# Mutational analysis of a minibinder against a surface-adhesin protein E-like domain

The target was a surface-adhesin protein E-like domain-containing protein from Comamonadaceae.

Target sequence: MKKILLLLCLWSASLQAQTVWFNVMGDPADETVNTIEVDPTPVSINGETRIMRVRVSRSANRVNWDGAPYRSYVSEVLFDCANNTARYISIDYYRQPAWKGEPDQRWLYSQGKPRPMQFRDVEPNPYRRIIRAACETDSITNN

Starting binder sequence: QALSESLDEDEKDFKFNFKRYLAKKKGIYSPLSPKELKKLTFNFSDLSPEDKQTFLAFYKAFTGDSFEEKQ

Folding the sequences together gives this model.
Amino acid sequence: MKKILLLLCLWSASLQAQTVWFNVMGDPADETVNTIEVDPTPVSINGETRIMRVRVSRSANRVNWDGAPYRSYVSEVLFDCANNTARYISIDYYRQPAWKGEPDQRWLYSQGKPRPMQFRDVEPNPYRRIIRAACETDSITNN
Amino acid sequence: QALSESLDEDEKDFKFNFKRYLAKKKGIYSPLSPKELKKLTFNFSDLSPEDKQTFLAFYKAFTGDSFEEKQ
Repeated sequence: MKKILLLLCLWSASLQAQTVWFNVMGDPADETVNTIEVDPTPVSINGETRIMRVRVSRSANRVNWDGAPYRSYVSEVLFDCANNTARYISIDYYRQPAWKGEPDQRWLYSQGKPRPMQFRDVEPNPYRRIIRAACETDSITNN
Repeated sequence: QALSESLDEDEKDFKFNFKRYLAKKKGIYSPLSPKELKKLTFNFSDLSPEDKQTFLAFYKAFTGDSFEEKQ
């Protein structure tokens, strides 16, 4: 009994990395709809900014700003809570819906021309809800 | 309809998505039907500190109001 309890505690600590995404729109099991989800655990909090992960599965194939085809993506987003804006830092693009398989390409946007977080052709558009959620994320969860 | 109905819809939308989130954290795999999710219950006071923070942030994100736990 005592040895088993020790082993269970060690196993629990090693497995805590699994992300559980908060769904804001859609359903990842339905590839025909746009799905938008947020990792509620911030990557970082620094004063009036947050870096948080946002993932999107599109209802159809699309092309990014640089002409690369994609169907879904996982991003790191910089939220500027002083100005209520958000821009991409990085995006991992997938050829399949619902983040299936391996990412096809990784694009970095932390330098150069900023790419605002947008969800084109989505109604209702949750971008304000997502910015509001990120900016209500407290440093307490970062202890 | 009254303004209270639009706020009620945002709160219902939040509760639906938060219950789906809690089910995933407990290992109950999606998708649960809307009927099954309505049957899922929780008390705010019993949530972990992490889940309370997620609740508070996304409640305000969806509704525009700060959540106040009733006594």

All structures and binding effects described here were computed, and none was measured experimentally.

## The binder's first and third helices

Owing to A61→D and F62→Y, the predicted complex weakened greatly relative to the starting design, which remained the baseline. In the binder's third helix, A61 had rested against target R129, R132 and A133, and F62 against target F22, V24 and R129. The variant had no reliable pose. Both mutations put polar groups into closely packed positions, a plausible cost that could not be assigned to either alone.

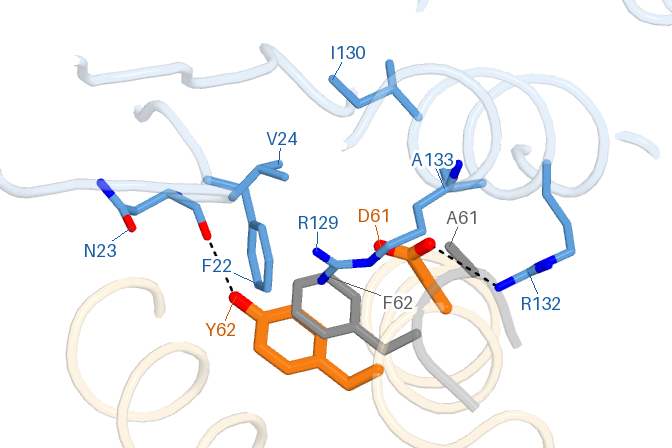
A61→D and F62→Y near target F22, V24, R129, R132 and A133, with old side chains in gray, new ones in orange and target residues in blue. Here and below, any dashes link polar atoms that lie close in one sampled model; the text follows the consensus of the predictions, so the two can differ.

Assessed with R20→E and P31→V, the binder was predicted to perform much like the baseline, which was kept. R20, in the first helix, had hydrogen-bonded to target N23 and the backbone of G26, whereas glutamate only grazed N23. The loop mutation removed a contact with target A29. Other contacts shifted, with binder N17 gaining a hydrogen bond to the target's N23 backbone, and neither original side chain appeared essential.

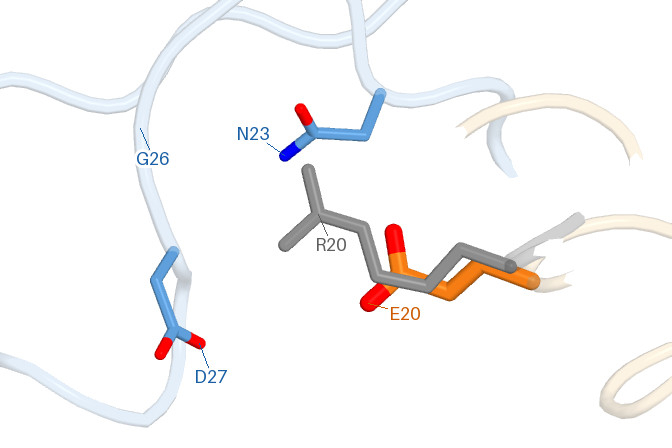
R20→E beside target N23, G26 and D27.

Relative to the baseline, P31→V with F58→R greatly weakened the predicted association, leaving no dependable pose. Binder F58, in the third helix, had lain against target F22, V38 and A133. Because P31→V had been tolerated in the previous variant, the likelier cause was the charged arginine on this nonpolar patch.

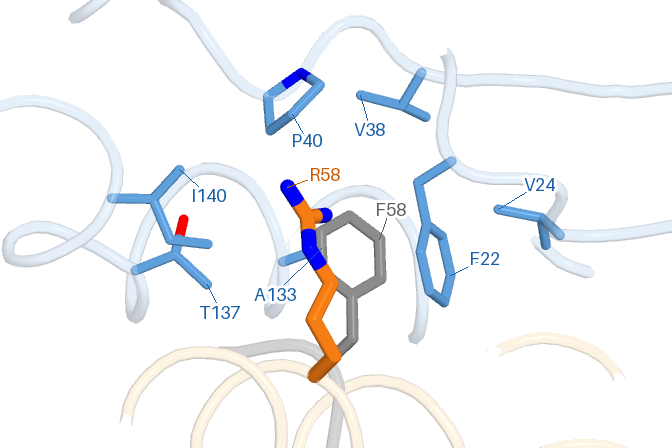
F58→R among target F22, V24, V38, P40 and A133.

D13→E with N17→A gave a better predicted binder, which became the baseline. Both positions, in the first helix, kept their roles: E13 formed a salt bridge with target R129, and A17 packed against target F22. Binder R20 meanwhile lost its hydrogen bonds. Glutamate's longer reach or alanine's preference for helices may have helped, but the contacts did not explain the gain.

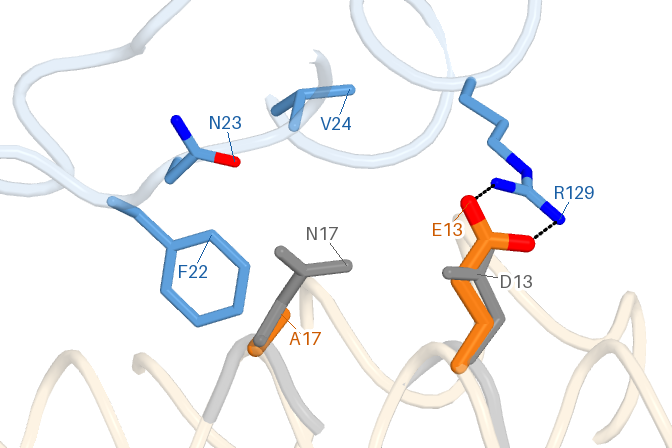
D13→E and N17→A near target F22, N23, V24 and R129.

With Y21→S and K60→N, the binder was predicted to hold the target far less firmly, and its placement became uncertain. Binder Y21, in the first helix, had covered target V20, W21, F22 and P40, while K60, in the third, had formed a salt bridge with target E136. Serine is too small to replace the ring's packing and asparagine carries no charge, so either loss could have contributed.

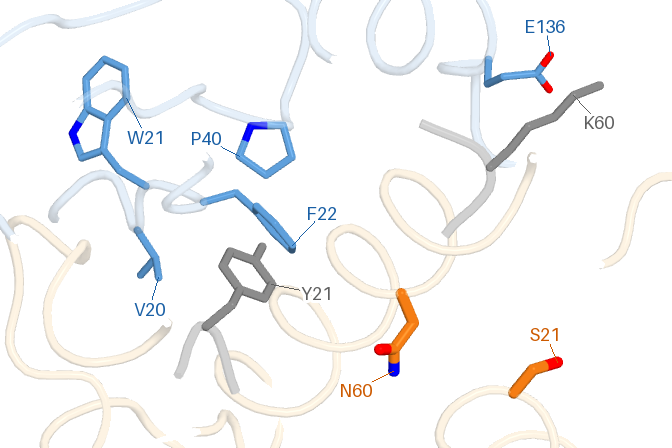
Y21→S and K60→N laid onto the earlier design's pose, with target V20, W21, F22, P40 and E136.

## Position 62 and the surrounding helix

Owing to Q53→K and F62→H, the modelled complex weakened. Binder Q53 had hydrogen-bonded to the backbone of target E136 and packed against T137, but lysine only brushed target D138. Histidine still met target F22 and R129 but lost V24, and binder T54 lost contact with target F22. The smaller, more polar ring probably covered this hydrophobic surface less well.

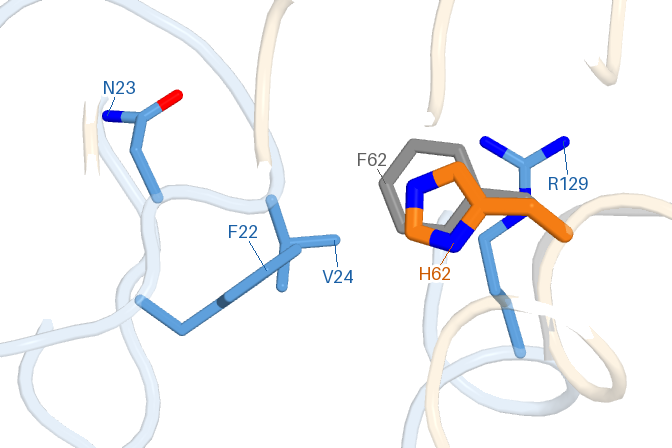
F62→H beside target F22, V24 and R129.

Assessed with K60→H and F62→E, the binder fell far short of the baseline in predicted binding. H60 packed against target R132 and E136, hydrogen-bonding to the latter in place of the salt bridge. E62 scarcely reached target V24 and R129. Binder A17 and T54 lost target F22, and E13 lost its salt bridge, suggesting that removing the ring loosened both helices. Even with an arginine nearby, an acid seemed a poor substitute.

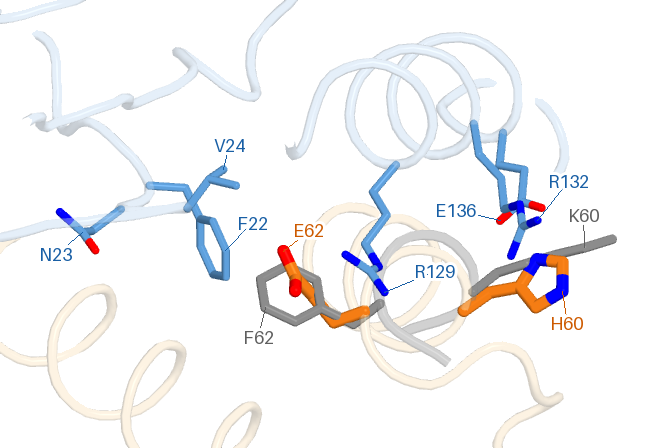
K60→H and F62→E with target F22, V24, R129, R132 and E136.

Relative to the baseline, R20→A with F62→Q sharply weakened the predicted association. Binder R20 had by now only skimmed target G26, so its loss probably mattered little. Q62 hydrogen-bonded to target R129 but gave up the phenylalanine's packing, and the salt bridges from binder D10 and E13 to R129 disappeared. A hydrogen bond apparently could not compensate for the lost nonpolar contact.

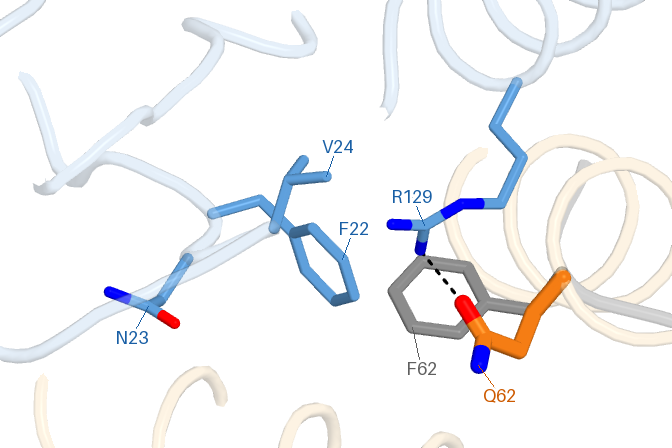
F62→Q near target F22, V24 and R129.

A61→D with F62→R produced a much worse predicted binder, in a different pose. D61 now formed a salt bridge with target R58 but lay near the like-charged D121, while R62 packed against target W65, close to the positive R115 and R120. These contacts belonged to another site, suggesting that the charged pair no longer suited the original one.

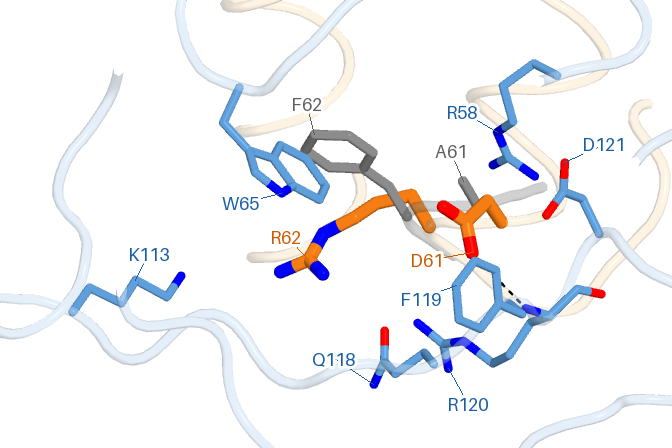
A61→D and F62→R, with the old binder laid onto the new pose, near target R58, W65, R120 and D121.

With K35→E and Q53→K, the binder was expected to hold the target about as firmly as the baseline, which was retained. Position 35, in the second helix, made no stable target contact with either charge. K53 lost the glutamine's contacts with target E136 and T137 at no evident cost, which pointed to F62→H as the main liability when it had accompanied Q53→K.

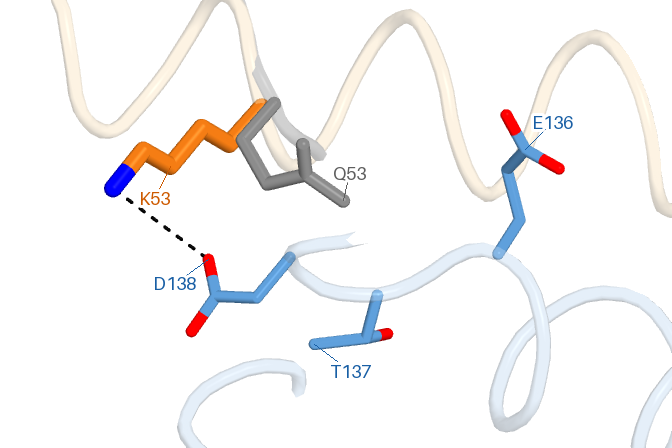
Q53→K beside target E136, T137 and D138.

Owing to Y21→W and F62→D, the predicted complex weakened severely and had no trustworthy pose. Aspartate replaced the ring that had packed on target F22, V24 and R129, and the earlier polar substitutions there suggested that this could suffice. Whether a binder tryptophan could take over the tyrosine's surface, from target V20 to P40, remained unresolved.

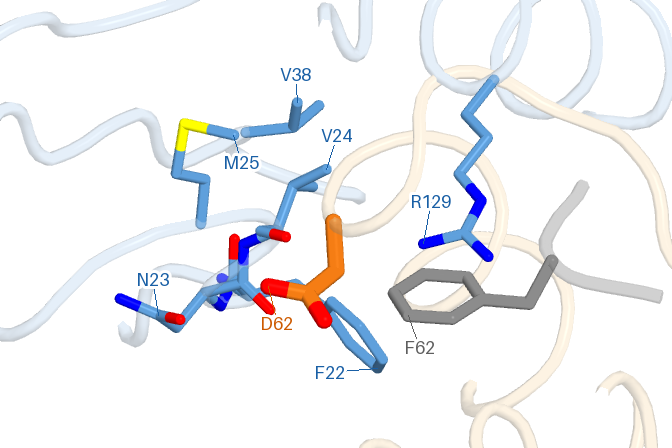
F62→D laid onto the earlier design's pose, near target F22, V24, V38 and R129.

## The target surface around F22 and A133

Assessed with E50→K and A57→D, both in the third helix, the binder performed about like the baseline in prediction and was not adopted. K50 hydrogen-bonded to target T41, which glutamate had only grazed. Position 57 moved its contact from target E136 to T137, and binder K60 switched its salt bridge from target E136 to D138. This edge seemed able to accommodate new charges by exchanging partners.

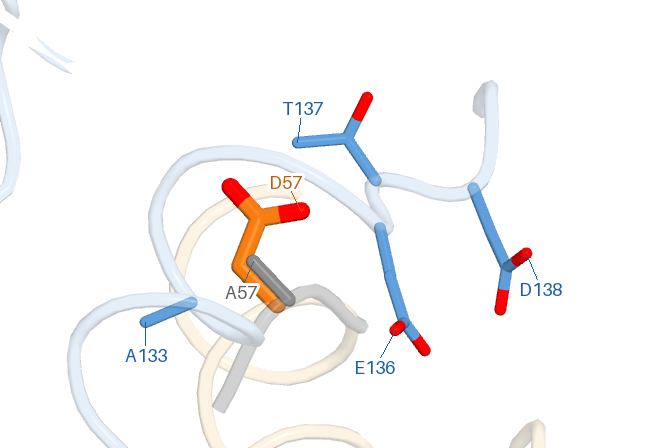
A57→D near target A133, E136, T137 and D138.

Relative to the baseline, A57→Q with F58→K weakened the predicted association drastically, and no pose could be assigned with confidence. Binder A57 had touched target E136, while F58 had packed against target F22, V38, P40 and A133. Since position 57 had just tolerated aspartate, the lysine was the stronger suspect, echoing the result with arginine at 58.

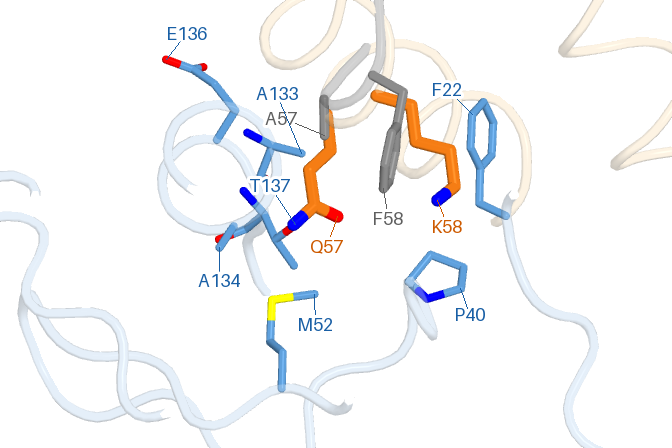
A57→Q and F58→K laid onto the earlier design's pose, with target F22, P40, A133, E136 and T137.

A17→N with R20→I brought essentially no change in predicted binding, and the baseline stood. The restored asparagine packed against target F22 and hydrogen-bonded to the N23 backbone, while I20 made no lasting contact. Alanine therefore seemed dispensable at 17. This hinted that D13→E had mattered in the earlier gain, although R20→I prevented a clean comparison.

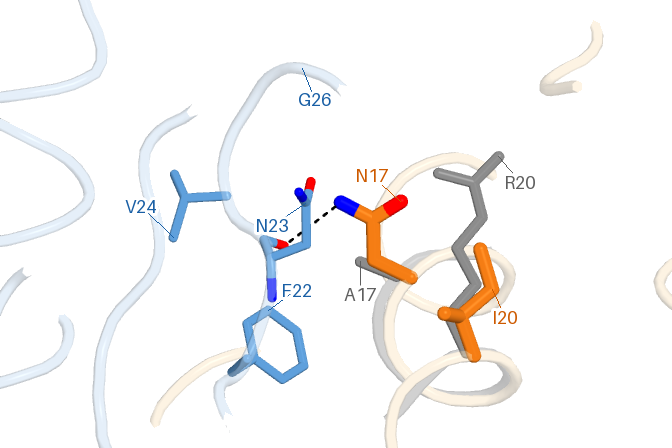
A17→N and R20→I near target F22, N23, V24 and G26.

With K25→H and A61→E, the binder was predicted to hold the target far less firmly and lacked a reliable pose. Binder K25, in the first helix, had packed against target V20. Glutamate at 61 might seem suited to target R129 and R132, but the alanine had sat close against them and A133, probably leaving little room for a longer, charged side chain. A contribution from K25→H could not be excluded.

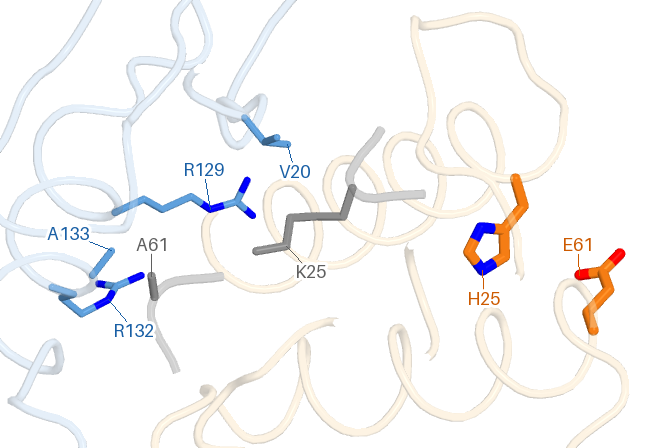
K25→H and A61→E laid onto the earlier design's pose, with target V20, R129, R132 and A133.

Following P49→Q and A57→I, the modelled complex stayed about as strong as before, and neither mutation was kept. Position 49, in the third helix, remained clear of the target. I57 exchanged the alanine's contact with target E136 for packing against A133, T137 and I140, yet this broader nonpolar contact brought no evident benefit.

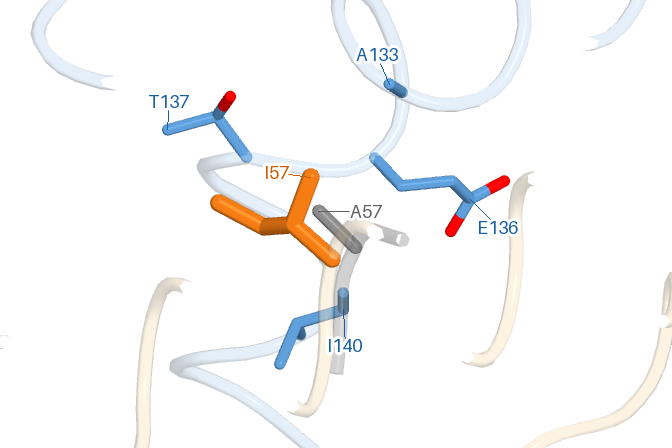
A57→I among target A133, E136, T137 and I140.

## Position 61 and the target's arginines

Assessed with E13→S and A61→P, the binder underperformed the baseline in predicted binding. Serine lost the salt bridge to target R129. Proline kept the packing against target R129, R132 and A133, but the backbone hydrogen bond moved from R132 to R129, and binder K60 lost contact with target E136. The missing charge, proline's tendency to distort helices, or both could have been responsible.

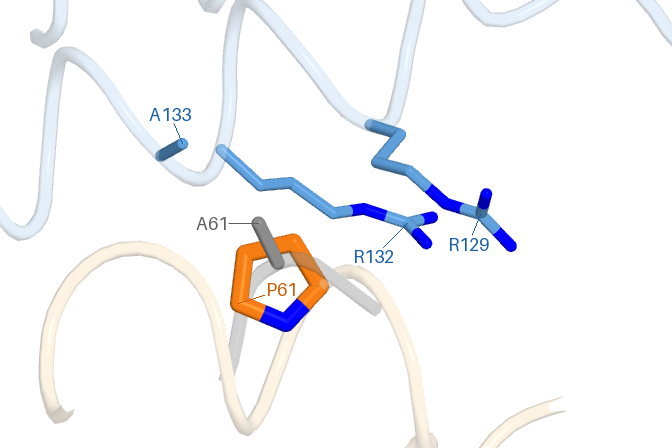
A61→P against target R129, R132 and A133.

Relative to the baseline, P34→K with A61→G strengthened the predicted association, and both mutations were carried forward. Position 34, in the second helix, had no steady contact before or after. G61 gave up the alanine's packing but kept the backbone hydrogen bond to target R132, while binder K60 lost its salt bridge to target E136. Glycine may have let the helix settle more comfortably, but the contacts did not account for the gain, and neither mutation was tested alone.

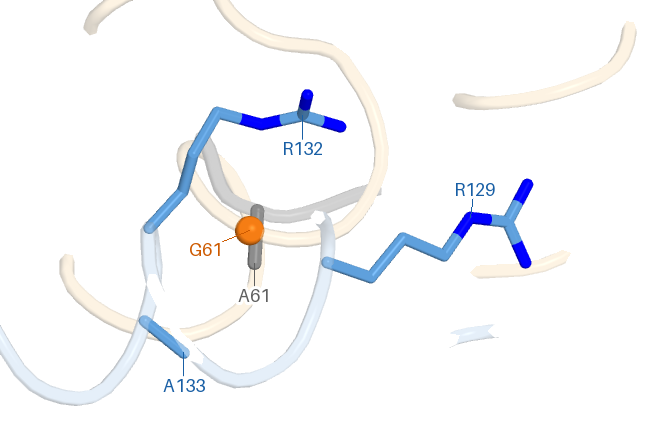
A61→G beside target R129, R132 and A133.

## What the predictions favor

The best design combined D13→E, N17→A, P34→K and A61→G. It had a confidently modelled interface and was predicted to bind better than the starting design.

Final binder sequence: QALSESLDEDEKEFKFAFKRYLAKKKGIYSPLSKKELKKLTFNFSDLSPEDKQTFLAFYKGFTGDSFEEKQ

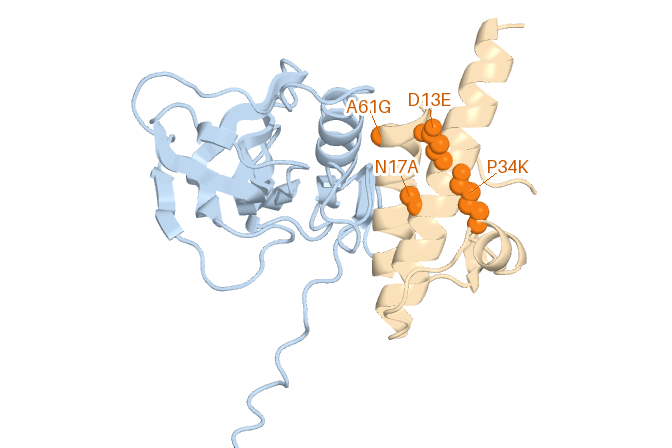
The final complex, with the target in pale blue, the binder in pale orange and side chains that differ from the start as orange spheres.

The predictions favored a hydrophobic core around target F22, contacted by binder F14, A17, F18, Y21, T54, F58 and F62. The case was strongest for phenylalanine at 58, reaching target V38, P40 and A133, and at 62, reaching target V24 and R129. Every variant that made either position charged or more polar fared worse, even with tyrosine at 62. Binder Y21 also appeared worth keeping, although it was only ever changed alongside another interface residue.

Around this core, the favored design placed acids at 10 and 13 against target R129, and kept K24 paired with target E37. Position 61 appeared to suit glycine or alanine, with its backbone bonded to target R132, while variants with an acid or proline there did worse. Binder positions 20, 31, 35, 49, 50, 53 and 57 tolerated substitution without predicted gain. The models thus favored preserving the aromatic core and keeping charges at its rim, away from positions 58, 61 and 62.